Substitutions in a nanobody against a MarR family regulator

The target was a DNA-binding MarR family transcriptional regulator from Actinomycetes.

Target sequence: MTEHEPLDRAPLRTLLMGVARLSRRAWSADLEPYGLSPHLARAMSVIAHAGGAGIRAAELAEALRVSPRSATEVVDALDERGLAQRAPDPTDRRAKVISLTAKGIDLHEQIAESRRNRDDALFDGLDDGERRRLADLLRKVLEHNETR

Starting nanobody sequence: EVQLVESGGGVVQPGRSLRLSCAASGFTLFLYVMHWVRQAPGKGLEWIGNILPEGIKLYNPSLKSLVTISRDDSTNTLYLQMNSLRAEDTAIYYCARSSPYSGIIAGNYGPLDSWGKGTLVTVSS

All structures were modeled, and every effect on binding is a prediction rather than a measurement.

Step 1. Ile105→Arg and Asn108→Gln were made in the binder's CDR3, where Ile105 had grazed target Glu109, and Asn108 target Ala48 and Gly51. The pair was computed to be favorable and became the working design. Arg105 rested against Glu109, Gln108 had no consistent partner, and binder Glu54 lost its salt bridge to target Arg42. A positive charge beside the glutamate plausibly helped, although neither substitution was tested alone.

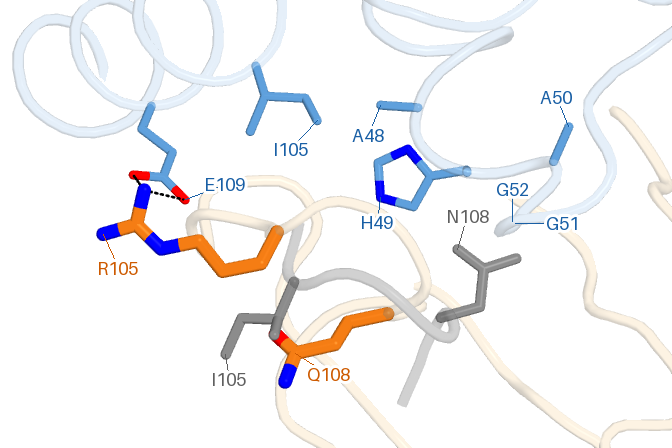
Ile105→Arg and Asn108→Gln near target Ala48, Gly51 and Glu109, with old side chains gray, new ones orange and target residues blue. Throughout, dashed lines are the polar contacts of just the one model drawn; only those that persist from model to model count as bonds in the text.

Step 2. Tyr101→Phe altered a CDR3 residue that lay against target Arg115 and made a backbone hydrogen bond to target Arg116. Predicted binding was essentially unchanged, and the working design was kept. Phenylalanine retained only the Arg115 contact, suggesting that the hydroxyl and the hydrogen bond were dispensable.

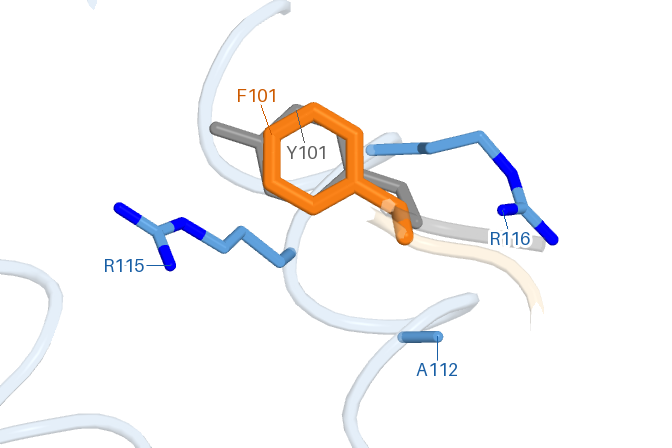
Tyr101→Phe beside target Ala112, Arg115 and Arg116.

Step 3. Pro100→Thr replaced a CDR3 proline in marginal contact with target His49. The variant underperformed in silico and was dropped. Threonine only brushed target Arg116. Such light contacts explain little, but proline's rigidity may have supported the loop.

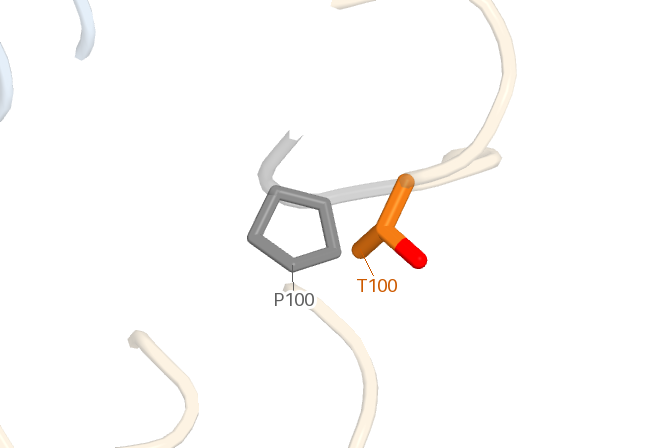
Pro100→Thr, with no target residue near enough to be drawn.

Step 4. Thr28→Phe in CDR1 was combined with Ile104→Leu and Arg105→Ile in CDR3. Thr28 had contacted target Leu142 and Arg105 target Glu109, while Ile104 had met target Ala48 and made a backbone hydrogen bond to Glu109. The set was predicted to destabilize the complex severely and was discarded. The binder could not be placed reliably, and no single substitution could be blamed.

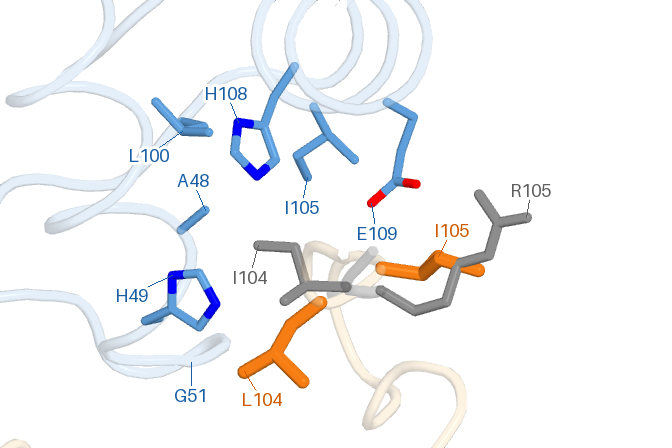
Ile104→Leu and Arg105→Ile near target Ala48, His108 and Glu109.

Step 5. Arg105→Asn shortened and neutralized the binder side chain resting on target Glu109. This was predicted to diminish binding, so arginine stayed. Asparagine scarcely reached the glutamate, consistent with a preference for length and positive charge here.

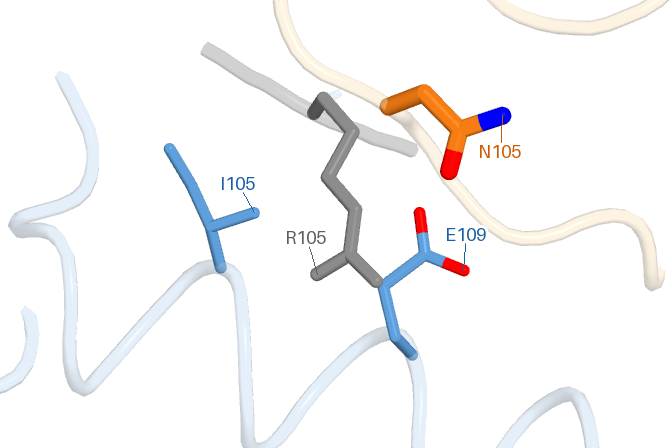
Binder Arg105→Asn beside target Ile105 and Glu109.

Step 6. Ile104→Tyr put an aromatic ring at the binder position contacting target Ala48 and Glu109. It performed on a par with the working design in silico and was not adopted. Tyrosine lay against target Ala48 and Gly51 without the Glu109 hydrogen bond, and binder Val33 lost its packing with target His49. Gains and losses may have canceled.

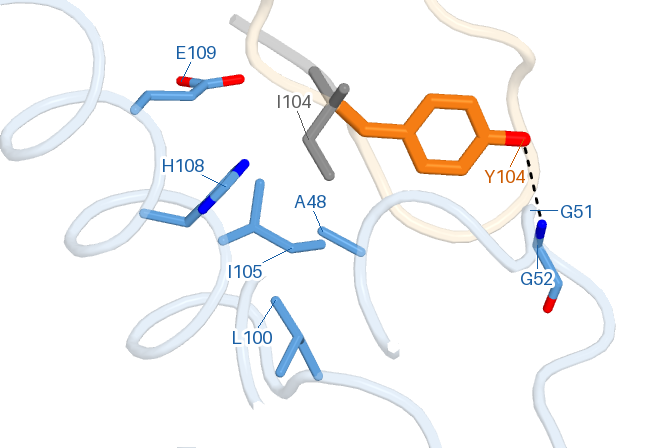
Ile104→Tyr near target Ala48, Gly51 and Glu109.

Step 7. Leu58→Phe in CDR2 accompanied Tyr101→Gly and Arg105→Tyr. On the target, Leu58 had touched His49 and Ala50, Tyr101 had engaged Arg115 and Arg116, and Arg105 had met Glu109. Computed to be strongly unfavorable, the combination was set aside. No dependable binding geometry emerged. Crowding, a looser loop or the lost charge could each have contributed.

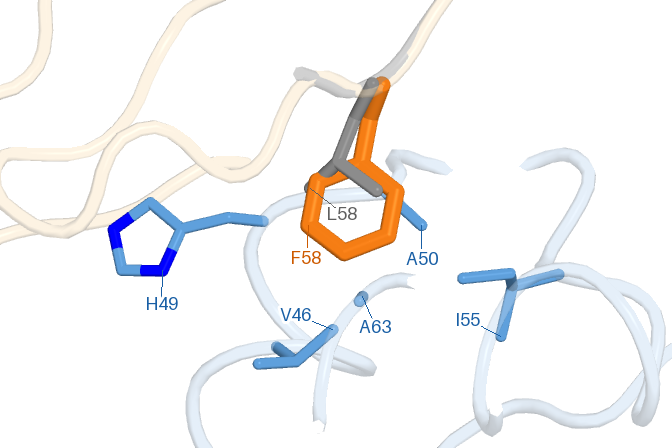
Leu58→Phe, superimposed on the earlier design's pose, near target Val46, His49 and Ala50.

Step 8. Leu52→Phe and Tyr101→Val changed a CDR2 contact with target His49 and the CDR3 contact with target Arg115 and Arg116. The variant underperformed by a wide margin in silico and was not retained. Its placement was too uncertain to assign contacts. Extra bulk beside His49 or removal of the ring at binder position 101 might have been responsible.

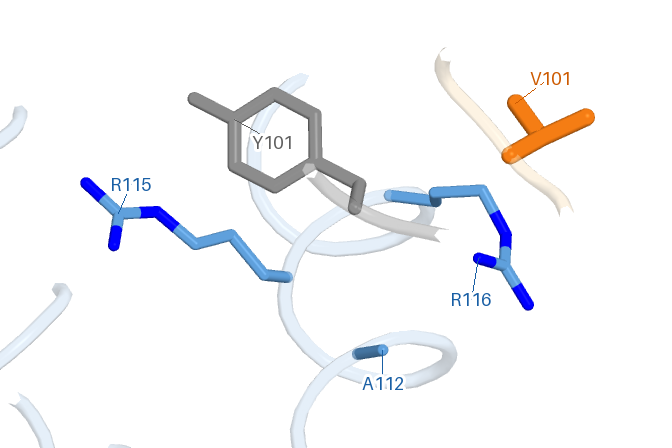
Tyr101→Val, overlaid on the earlier design's pose, beside target Ala112, Arg115 and Arg116.

Step 9. Gly103→Lys added a side chain where CDR3 skimmed target Glu109 and Arg116. The computed effect was neutral, and glycine was kept. Lysine settled against Glu109 without a salt bridge, while binder Pro61 lost its contact with target Ala53, perhaps offsetting any gain.

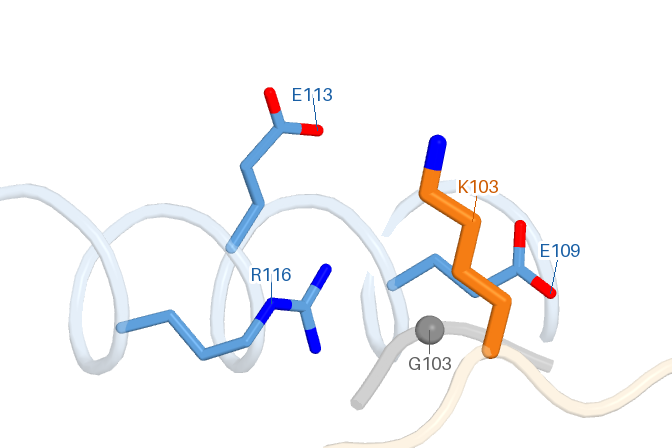
Gly103→Lys near target Glu109, Glu113 and Arg116.

Step 10. Gly26→Arg and Leu31→Tyr in CDR1 were joined by Tyr101→Asp. Gly26 and Leu31 had lightly touched target Glu146 and Leu142, respectively, and Tyr101 had engaged target Arg115 and Arg116. Binding was predicted to diminish sharply, and the working design stood. No credible arrangement was obtained, leaving the cause unresolved. Any attraction between aspartate and the arginines was apparently insufficient.

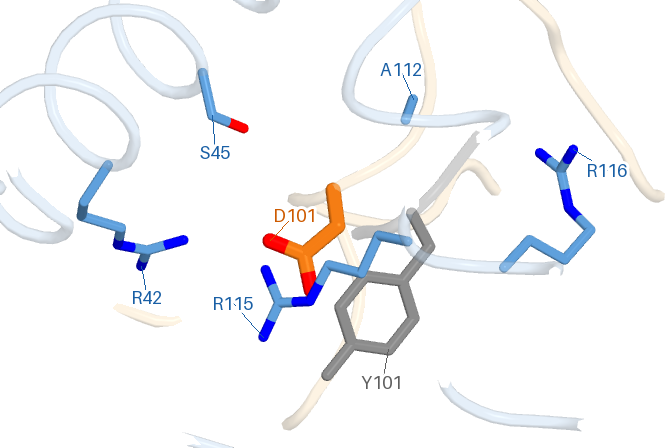
Tyr101→Asp near target Arg42, Arg115 and Arg116.

Step 11. Leu58→Ile and Ile104→Leu exchanged two binder residues for their isomers. The former had contacted target His49 and Ala50, the latter target Ala48 and Glu109. The pair was computed to be highly unfavorable and was rejected. The model gave no trustworthy orientation. Since size and hydrophobicity were conserved, side-chain branching probably mattered at one or both sites.

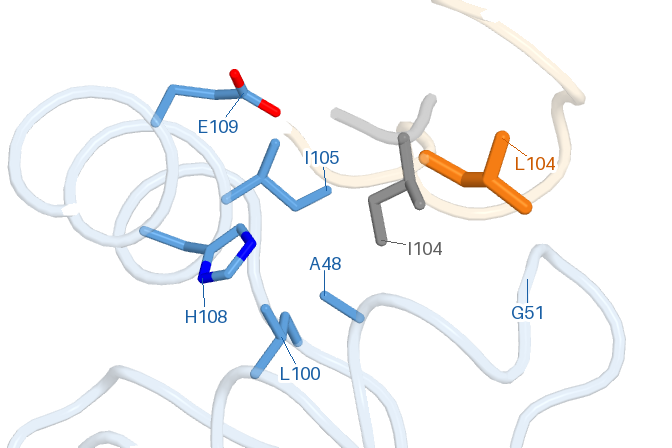
Ile104→Leu near target Ala48, His108 and Glu109.

Step 12. Ser102→Lys replaced a CDR3 serine in glancing contact with target His108, Ala112 and Arg116. It was predicted to boost binding and entered the working design. Lysine itself only grazed target His49, His108 and Glu109. Elsewhere, binder Pro100 gained a backbone hydrogen bond to His49, framework Ser62 met target Thr91, and framework Lys64 formed a salt bridge with target Glu62. Binder Pro61, Tyr101 and Ile104 lost their packing with target Ala53, Arg115 and Ala48, respectively. The benefit may therefore have come from a resettling of the whole interface.

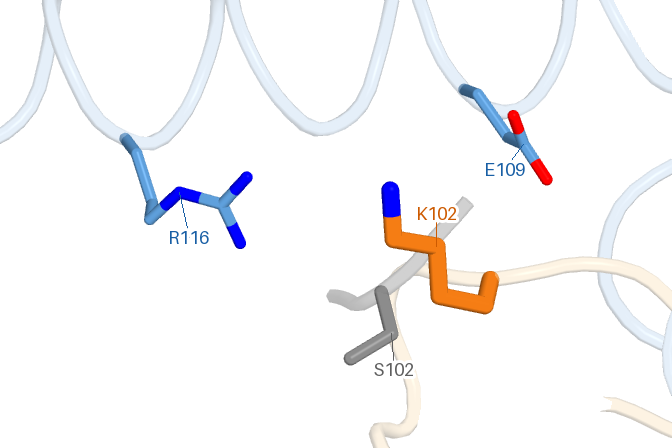
Ser102→Lys beside target Glu109 and Arg116.

Step 13. Ile104→Leu, Gly107→Pro and Gln108→Thr were made together in CDR3. Ile104 now lay along target His49, Ala50 and Gly51 and shared a main-chain hydrogen bond with target Ala48, while Gly107 and Gln108 bonded similarly to target Gly52. The substitutions were predicted to destabilize the complex and were not carried forward. Leucine kept only the Ala48 bond, and the Gly52 bonds disappeared. Target Glu109 gained a salt bridge with binder Arg105 but lost a backbone hydrogen bond with binder Gly103. The poorer loop fit seemingly outweighed the new charge pair.

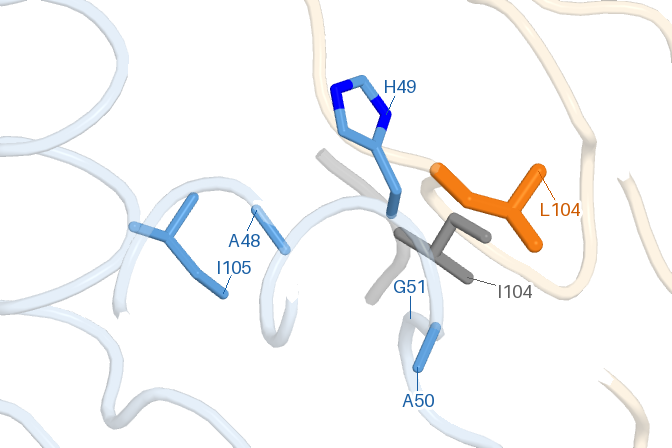
Ile104→Leu near target Ala48, His49, Ala50 and Gly51.

Step 14. Ile104→Phe alone enlarged the binder residue lying along target Ala48 to Gly51. The variant underperformed in silico, so isoleucine remained. Phenylalanine preserved the Ala48 bond and Gly51 contact, and binder Arg105 gained a salt bridge to target Asp106. Lost packing against target His49 and Ala50 was the likely cost.

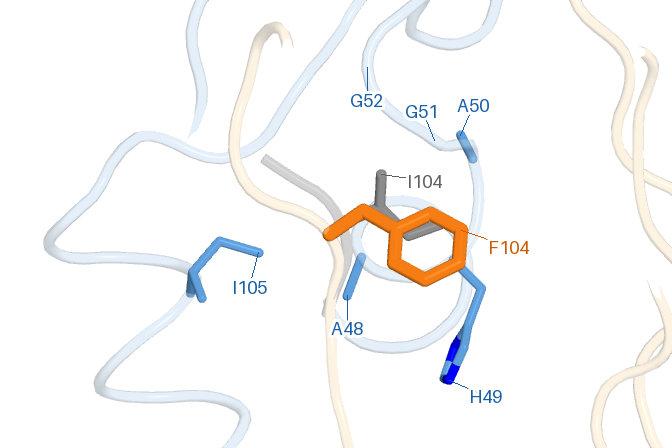
Ile104→Phe beside target Ala48, His49, Ala50 and Gly51.

Step 15. Leu29→His in CDR1 was combined with Ile104→Phe and Ala106→Pro in CDR3. Leu29 had no persistent target contact, Ile104 lay along target Ala48 to Gly51, and Ala106 brushed target Gly52, Gln85 and Ser99. The set was predicted to stabilize the complex and became the working design. Phe104 now kept the Ala48 bond and packed against His49, Ala50 and Gly51. Pro106 grazed target Leu100, and His29 had no regular partner. Binder Arg105 formed salt bridges with target Asp106 and Glu109, and binder Leu58 reached target Val46, although the main-chain bonds to Gly52 were lost. Proline may have shaped the loop to accommodate the ring, but its contribution was not isolated.

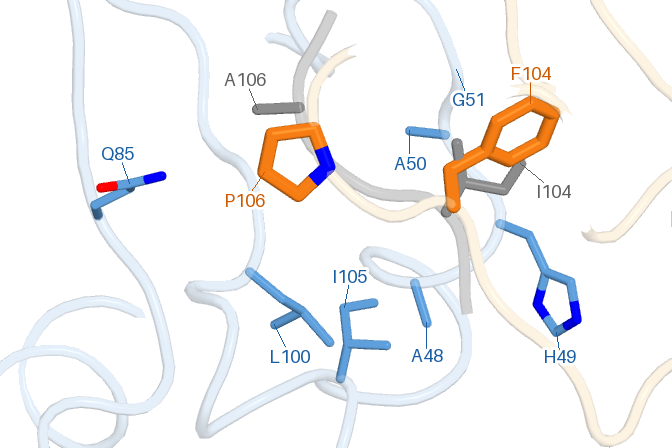
Ile104→Phe and Ala106→Pro near target His49, Ala50, Gly51 and Leu100.

The best design overall carried Leu29→His, Ser102→Lys, Ile104→Phe, Ile105→Arg, Ala106→Pro and Asn108→Gln. It far outperformed the starting nanobody in silico, and its interface was predicted with moderate confidence.

Final sequence: EVQLVESGGGVVQPGRSLRLSCAASGFTHFLYVMHWVRQAPGKGLEWIGNILPEGIKLYNPSLKSLVTISRDDSTNTLYLQMNSLRAEDTAIYYCARSSPYKGFRPGQYGPLDSWGKGTLVTVSS

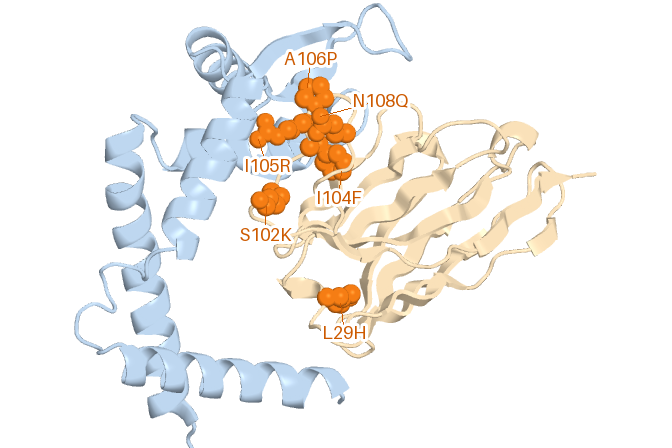
The final complex, with the target pale blue, the binder pale orange and side chains differing from the start as orange spheres.

The predictions favored a binder that enclosed target Ala48 to Gly51, especially His49. Hydrophobic binder residues Val33, Trp47, Leu52, Leu58 and Phe104 supplied the packing, while Asn50, Pro100, Lys102 and Phe104 added hydrogen bonds involving the backbone. Long, positive side chains suited the nearby acidic surface, with binder Arg105 pairing with target Asp106 and Glu109, and binder Lys64 with target Glu59. Within CDR3, proline was preferred to threonine at 100, either tyrosine or phenylalanine served at 101, and lysine helped at 102 but was neutral at 103. Phenylalanine at 104 was favored only alongside His29 and Pro106. The predictions argued against replacing Arg105 or giving up packing on His49 and Ala50. Every variant that removed the ring at 101, altered Leu52 or Leu58, or placed leucine at 104 was also disfavored, although those substitutions were tested only in combinations.